# A nanobody against a Nostoc dienelactone hydrolase family protein

A loop proline, met by several nanobody side chains at once, marks the binding site on this dienelactone hydrolase family protein from Nostoc. Beside it lie a strand and a helix.

Target sequence: MASPNSTGKVGSVGFCLGGKLAYFMAIRTDADANVSYYGVDIDKNLGEATKIQKPLILHLGENDEFVSPTAQASIQQGMKDNPLVTIYRYEGVSHGFNRVGSSAYRQEAAELARDRTLAFLKQHLGSGVKV

Starting nanobody: QVQLVESGGGLVQAGGSLRLSCAASESISGLFSMGWFRQAPGPEREFVATIGISSGMAYYRNSVKGRFTISRDNAKNTVYLQMNNMKPEDTAVYYCAARSATGGLEMDPYYYWGQGTQVTVSS

Co-folded model of the target and the binder:
């Protein structure tokens, strides 16, 4: 469970099944920013995509064996007009590309996804910026 | 590179109206969407409204639905936010933002931002 930062805002970050949960956090909860890494079965739950009320980013691997190219196309099509959704795709990487120590780990993609995640969370959860 | 310039901010009494404009330095026909975010006293920006440049579909934060209307004039490369029945909680710096057309299966973040315009709603 992500702790609130100094602003009182909370985020979610999830991987695989946790990535599915991050998608539902953006729909069903008040979580202020939500990050899904290779979330499984999101394509099977697009009926709720119009209910996304909070920022959500998706990190998808081009060659993900559990989130197929057909699933990724469905996700994009179901979310393409949603102003709260950003989708990043990573060339040549598979499911679990962010998991250090696994055979799927790809350092360049993982570091880019991390940088994008941190920038997104800073934008939506704050970094202590005073107005 | 697209530059965005906001105008129309200011002081308004609760229940009053303001209209914000965001003019783009280049044609907006290549953009996927444009819209408005706001930052109250506090650390984060929040979504207010966006409009698809090609589709014309508008999306709104729940708390502004029915009070705010976003529109676009593609010929003038401008997006407008009409803000009616304003409340003190609408007080914020309002930023125009835009994102490029999606490439294939990706959806870009909002890379283009204006400088912001202050909106203050007094009770």
């Amino acid at each position: 469970m992500a702790s609130p930062n100094s602003t009182g805002k909370v985020g979610s970050v999830g991987f695989c099944l946790g990535g599915k949960l991050a998608y539902f956090m953006a729909i069903r909860t008040d979580a202020d920013a939500n990050v899904s890494y290779y979330g499984v079965d999101i394509d099977k739950n697009l009926g709720e995509a119009t209910k996304i009320q909070k920022p959500l980013i998706l990190h998808l691997g081009e060659n993900d064996e559990f989130v197929s190219p057909t699933a990724q196309a469905s996700i994009q099509q179901g979310m393409k007009d949603n102003p709260l959704v950003t989708i990043y795709r990573y060339e040549g990487v598979s499911h679990g590309f962010n998991r250090v120590g696994s055979s799927a780990y790809r350092q360049e993609a993982a570091e880019l996804a991390r940088d994008r995640t941190l920038a997104f969370l800073k934008q939506h959860l704050g970094s202590g910026v005073k107005v | 590179q697209v530059q965005l310039v906001e105008s129309g901010g200011g002081l308004v009494q609760a229940g009053g109206s303001l209209r914000l404009s965001c003019a783009a330095s280049e044609s907006i026909s290549g953009l996927f969407s444009m819209g408005w975010f706001r930052q109250a006293p506090g650390p984060e920006r929040e979504f207010v409204a966006t409009i698809g440049i090609s589709s014309g579909m508008a999306y709104y934060r729940n708390s502004v639905k029915g009070r705010f209307t976003i529109s676009r004039d593609n010929a003038k490369n401008t997006v407008y936010l009409q803000m009616n029945n304003m409340k003190p909680e609408d007080t914020a710096v309002y930023y125009c933002a835009a994102r490029s057309a999606t490439g294939g299966l990706e959806m870009d973040p909002y890379y283009y931002w204006g400088q912001g315009t202050q909106v203050t709603v007094s009770s």

All structures and outcomes here are computed, and none has been confirmed by experiment. Numbering runs sequentially along each chain and follows no antibody scheme.

At the start, the binder's Phe47, Thr50 and Tyr59 surround that proline, target Pro83, while the CDR3 loop follows the target strand from Val85 to Arg89. Each design makes one edit to the baseline, the best binder so far.

## Design 1

Problem: The binder's Leu105, in CDR3, rests against target Gln72, Ala73 and Arg89. What does tryptophan in place of Leu105 do?

Solution: It is expected to reduce affinity. The variant has no reliable modelled position on the target, but the large indole may fit poorly where helix meets strand.

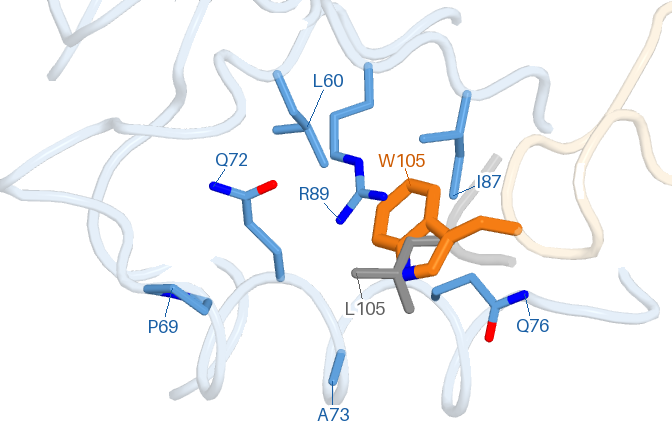
Tryptophan (orange) in place of Leu105 (gray), with target residues including Gln72, Ala73 and Arg89 in blue. In every panel, a dashed line is a polar contact in that particular model; the text follows the consensus of the predictions, so the two can differ.

## Design 2

Problem: In CDR2, Tyr59 lies against target Asp81 and Pro83. How does isoleucine in place of Tyr59 fare?

Solution: The design is predicted to bind worse, and its contacts are uncertain. A flat ring probably covers this loop better than a shorter, branched side chain.

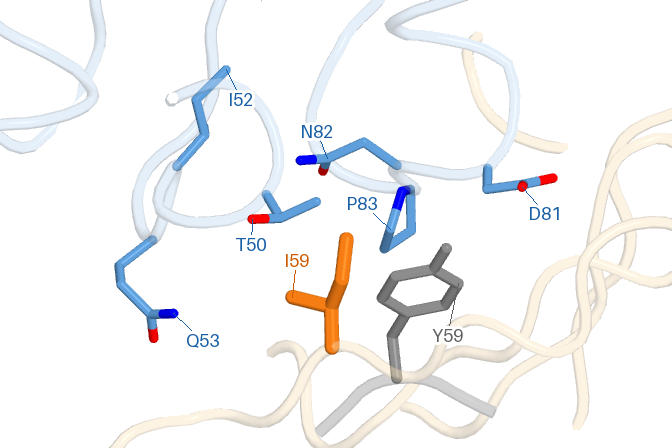
Isoleucine in place of Tyr59, near target Asp81, Asn82 and Pro83.

## Design 3

Problem: Asp108 of CDR3 only grazes target Thr86. What follows from glutamine in place of Asp108?

Solution: Predicted binding is improved, and this becomes the baseline. Glutamine also just brushes Thr86, but elsewhere binder Tyr59 gains a hydrogen bond to target Asn82, and binder Glu106 meets target Tyr88. Removing a charge may help CDR3 settle, though the local contact does not explain the gain.

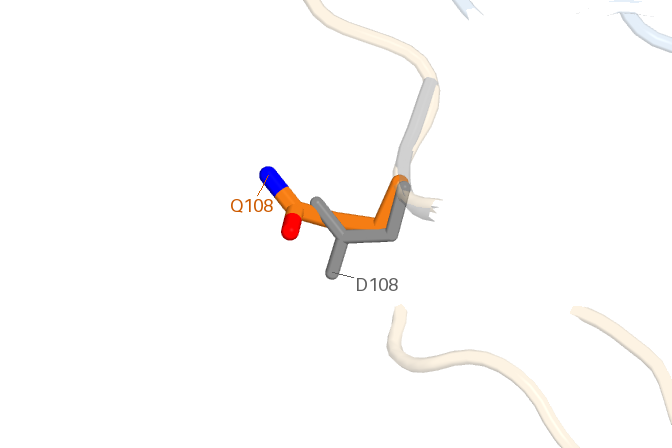
Glutamine in place of Asp108, with no target residue near enough to draw.

## Design 4

Problem: In this baseline, Tyr110 of CDR3 leans on target Pro83. What is the effect of histidine in place of Tyr110?

Solution: Predicted binding is greatly reduced, with no dependable model of the complex. The smaller, more polar ring may be a poor partner for the proline, or a poor support for CDR3 itself.

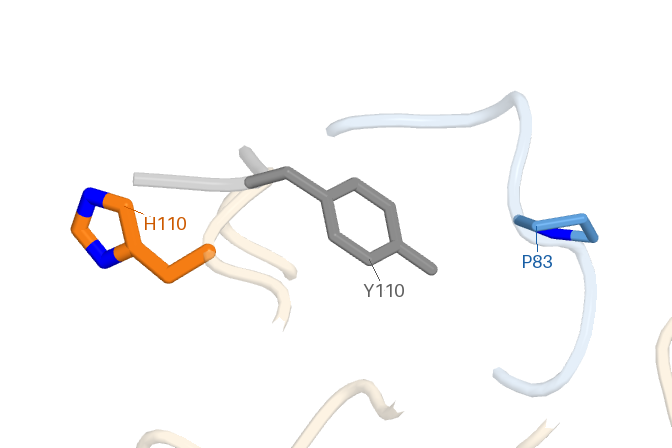
Histidine in place of Tyr110, beside target Pro83.

## Design 5

Problem: Met107 of CDR3 touches target Gln76, Met79, Lys80, Val85, Thr86 and Ile87, and its backbone hydrogen-bonds to that of Ile87. How does threonine in place of Met107 compare?

Solution: It is predicted to bind far worse, and its placement is unresolved. Threonine probably brings a hydroxyl into a largely nonpolar patch that offers it no partner.

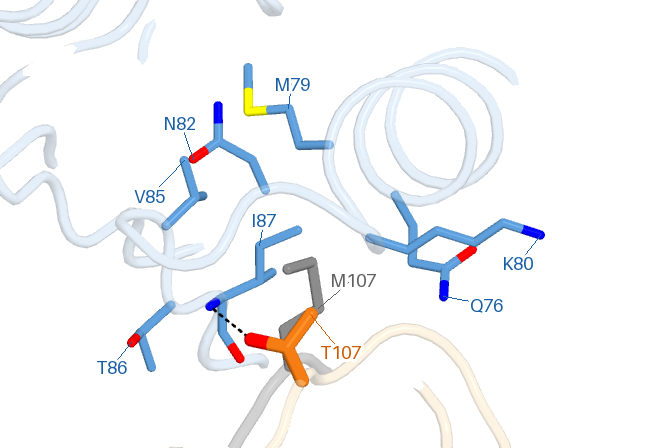
Threonine in place of Met107, among target Met79, Lys80, Val85 and Ile87.

## Design 6

Problem: The binder's Met107 still sits between the target's helix and strand, with the same contacts. What about valine in place of Met107?

Solution: This edit is expected to enhance affinity and is carried forward. Valine touches target Lys80, Thr86 and Ile87 and keeps the backbone bond. Binder Phe32 and Tyr59 gain contact with target Asp81, and binder Glu44 with target His124, while Tyr59 loses its hold on target Asn82. Valine is shaped like threonine, with a methyl for the hydroxyl, so nonpolar character appears to matter more here than reach.

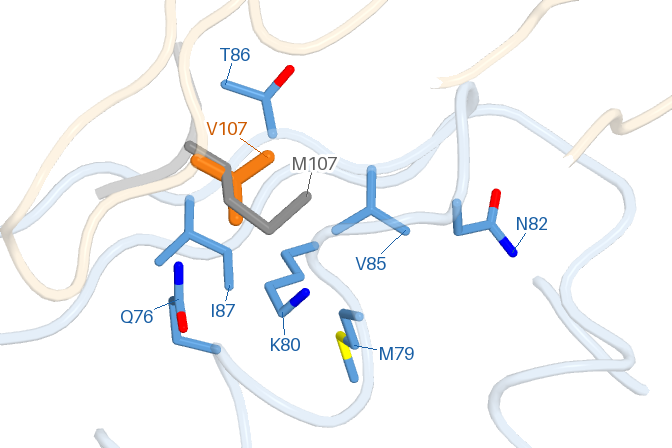
Valine in place of Met107, near target Lys80, Thr86 and Ile87.

## Design 7

Problem: Thr50 of CDR2 sits against target Pro83. What happens with methionine in place of Thr50?

Solution: The edit is expected to reduce affinity sharply. No trustworthy arrangement emerges, but a long side chain plausibly crowds the space that receives the proline.

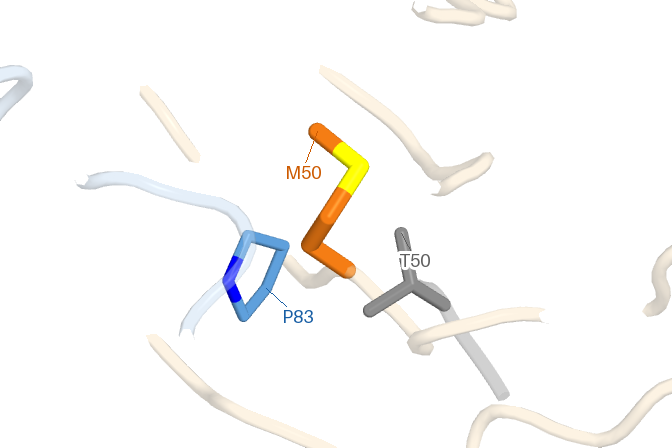
Methionine in place of Thr50, beside target Pro83.

## Design 8

Problem: Glu106 of CDR3 lies along target Tyr88 and Arg89 and hydrogen-bonds to the Arg89 backbone. How does lysine in place of Glu106 fare?

Solution: Predicted binding is much reduced, and the new contacts cannot be trusted. Lysine cannot accept a hydrogen bond as a carboxylate does, and its positive charge may be unwelcome near the arginine.

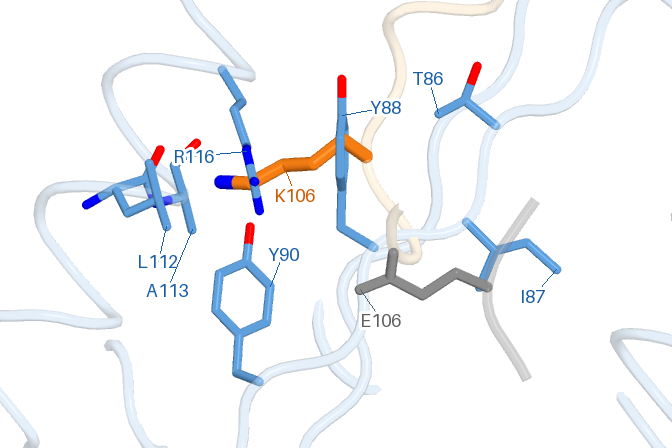
Lysine in place of Glu106, overlaid on the baseline pose near target Thr86, Tyr88 and Arg116.

## Design 9

Problem: Met57 of CDR2 makes no consistent contact with the target. What does histidine in place of Met57 do?

Solution: Predicted binding is essentially unchanged, so the baseline keeps methionine. Histidine finds no lasting partner either, which suggests that this position contributes little to the interface.

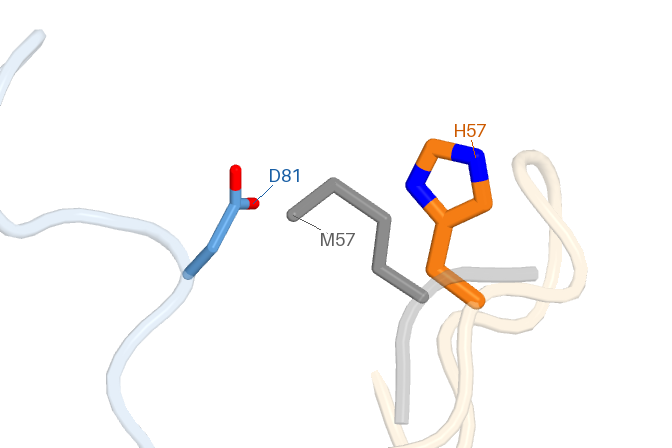
Histidine in place of Met57, with target Asp81.

## Design 10

Problem: The binder's Glu106 contacts target Tyr88 and Arg89, bonding to the latter's backbone. What follows from tryptophan in place of Glu106?

Solution: The design is predicted to bind far worse and yields no convincing complex. Tryptophan offers more surface, but that probably cannot make up for the missing carboxylate.

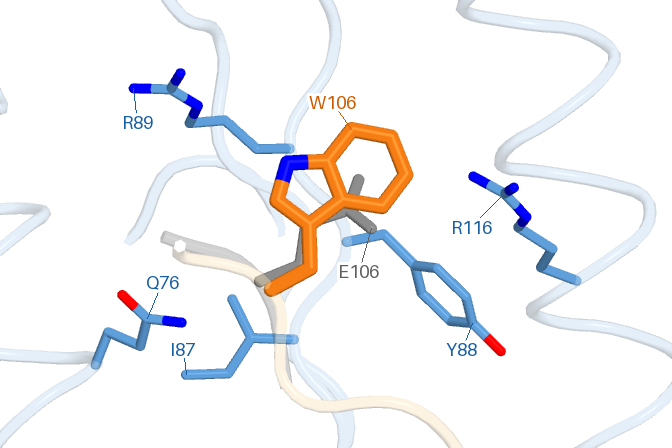
Tryptophan in place of Glu106, near target Tyr88, Arg89 and Arg116.

## Design 11

Problem: Val107 of CDR3 nestles against target Lys80, Thr86 and Ile87, pairing backbones with Ile87. How does histidine in place of Val107 compare?

Solution: It is expected to reduce affinity greatly, and its contacts are unresolved. Histidine is polar like threonine, and bulkier too, which fits a likely preference for compact, nonpolar side chains here.

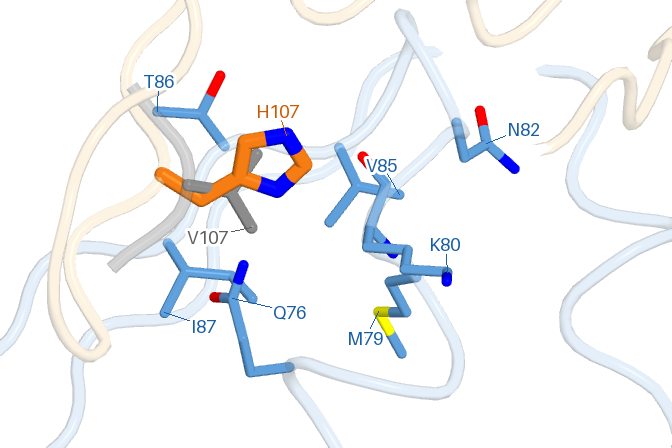
Histidine in place of Val107, among target Lys80, Val85, Thr86 and Ile87.

## Design 12

Problem: In the current baseline, Tyr110 of CDR3 only skims target Pro83. What is the effect of threonine in place of Tyr110?

Solution: Predicted binding is strongly reduced, leaving the binder's position uncertain. So light a contact does not explain the loss. Taken with the histidine result, it suggests that tyrosine may help hold CDR3 in shape.

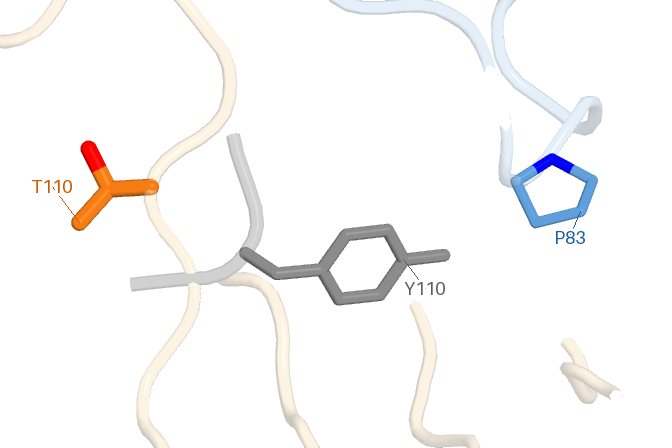
Threonine in place of Tyr110, overlaid on the baseline pose beside target Pro83.

## Design 13

Problem: The side chain of binder Glu106 both rests on target Tyr88 and Arg89 and bonds to the strand's backbone. What happens with leucine in place of Glu106?

Solution: This design is predicted to bind much worse. Leucine still touches Tyr88 and its backbone bonds to target Gln76, but the Arg89 contacts disappear. Among other shifts, binder Ser55 gains a hydrogen bond to target Asp81, while binder Phe32 loses contact with it. All three replacements remove the carboxylate, the likeliest shared cause.

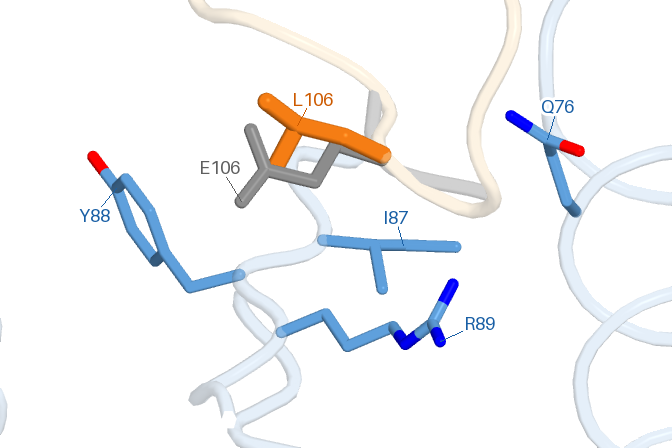
Leucine in place of Glu106, near target Gln76, Tyr88 and Arg89.

## Design 14

Problem: Arg99 of CDR3 hydrogen-bonds to the backbone of target Asn82 and Val85. How does histidine in place of Arg99 fare?

Solution: Predicted binding is severely reduced, with no reliable docked structure. Histidine is probably too short to bridge the carbonyls on either side of the target's proline, as arginine's guanidinium group can.

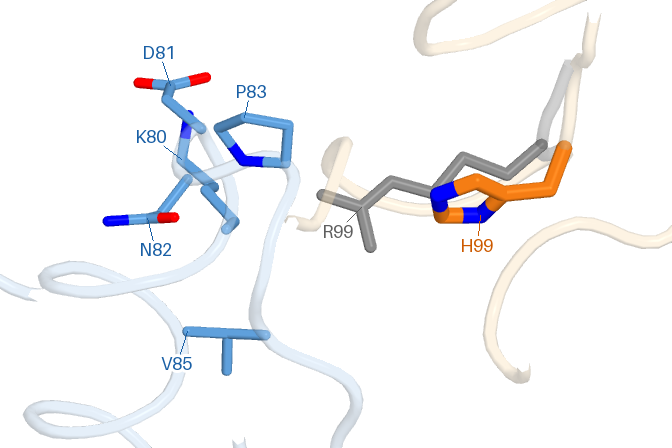
Histidine in place of Arg99, overlaid on the baseline pose near target Asn82, Pro83 and Val85.

## Design 15

Problem: Pro109 of CDR3 presses against target Thr86 and Tyr88. What does glutamate in place of Pro109 do?

Solution: The edit is expected to reduce affinity by a wide margin, and its contacts remain unknown. It likely costs both the rigidity of proline and a nonpolar contact with the tyrosine ring.

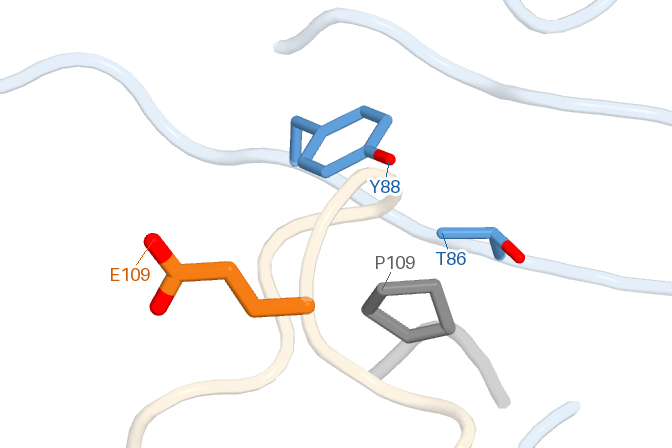
Glutamate in place of Pro109, overlaid on the baseline pose beside target Thr86 and Tyr88.

## Design 16

Problem: Phe32 of CDR1 lies against target Lys80 and Asp81. How does tyrosine in place of Phe32 compare?

Solution: Predicted binding is about the same, and phenylalanine stays. The ring still meets Lys80, and tyrosine hydrogen-bonds to Asp81, while binder Pro43 and Glu44 lose their target contacts. The new bond may only repay the cost of taking its polar groups out of water.

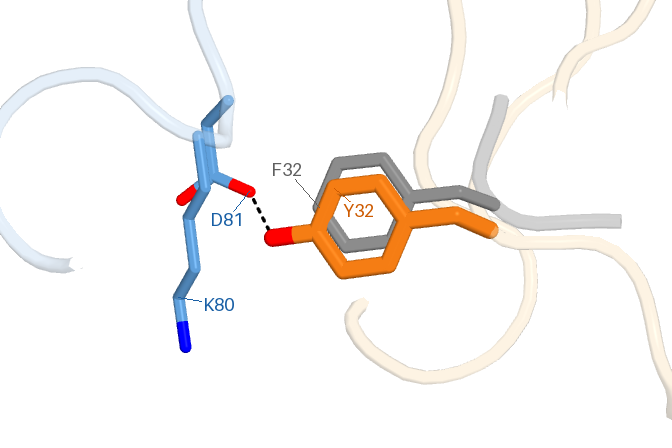
Tyrosine in place of Phe32, beside target Lys80 and Asp81.

## Design 17

Problem: Ser33 of CDR1 has no stable contact with the target. What follows from asparagine in place of Ser33?

Solution: The design is predicted to bind better and becomes the baseline. Asparagine hydrogen-bonds to the backbone of target Lys80 and touches Asp81, probably because its amide reaches farther than serine's hydroxyl. Binder Ser55 and Gly104 gain hydrogen bonds to target Asp81 and Gln76 respectively, and binder Tyr59 regains target Asn82. Binder Phe32, Pro43 and Glu44 give up some contact.

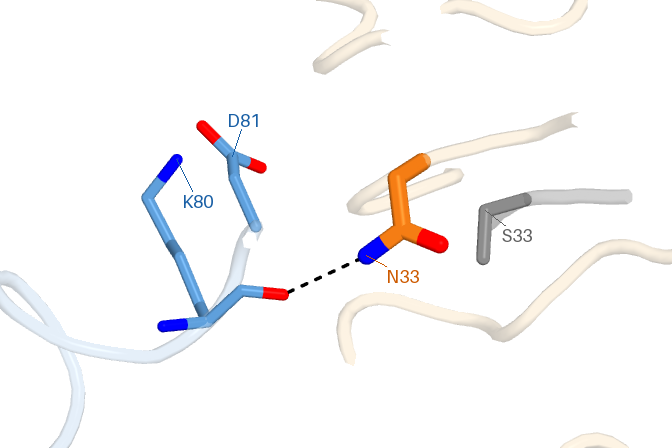
Asparagine in place of Ser33, beside target Lys80 and Asp81.

## What this target wants

The best of the series is Design 17, which combines glutamine in place of Asp108, valine in place of Met107 and asparagine in place of Ser33. It is predicted to bind far better than the start, and its interface is modelled with confidence.

Final nanobody: QVQLVESGGGLVQAGGSLRLSCAASESISGLFNMGWFRQAPGPEREFVATIGISSGMAYYRNSVKGRFTISRDNAKNTVYLQMNNMKPEDTAVYYCAARSATGGLEVQPYYYWGQGTQVTVSS

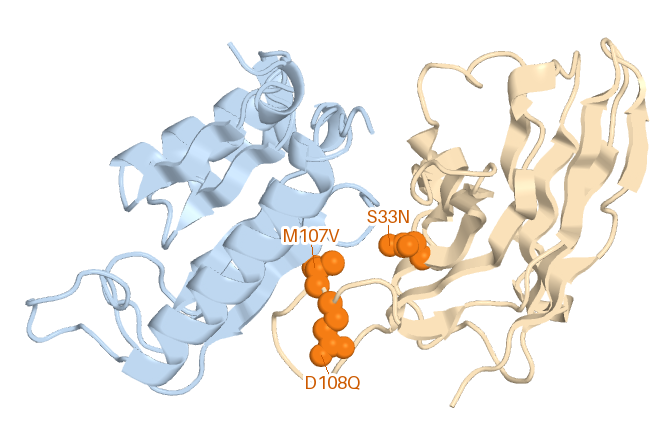
The whole final complex, with the target pale blue, the binder pale orange and the side chains that differ from the start as orange spheres.

Along the target strand, the predictions favor a CDR3 that pairs backbones with target Ile87 and carries a compact, nonpolar valine at binder position 107. Around it they favor leucine at 105, glutamate at 106, glutamine over aspartate at 108, and proline at 109. Binder Glu106 still touches target Arg89 in the final model, though its bond to that backbone is no longer evident, so charge may be part of its value.

Around target Pro83, the favored binder keeps a small threonine at 50 and tyrosines at 59 and 110, alongside the unedited Phe47. The target loop's backbone is best served by hydrogen-bond donors with enough reach, namely binder Arg99 and Asn33. Binder position 32 accepts phenylalanine or tyrosine, and 57 accepts methionine or histidine.

The predictions argue against extra bulk at binder positions 50 and 105, polar side chains at 107, loss of the carboxylate at 106, glutamate at 109, and smaller replacements for Tyr59, Arg99 or Tyr110.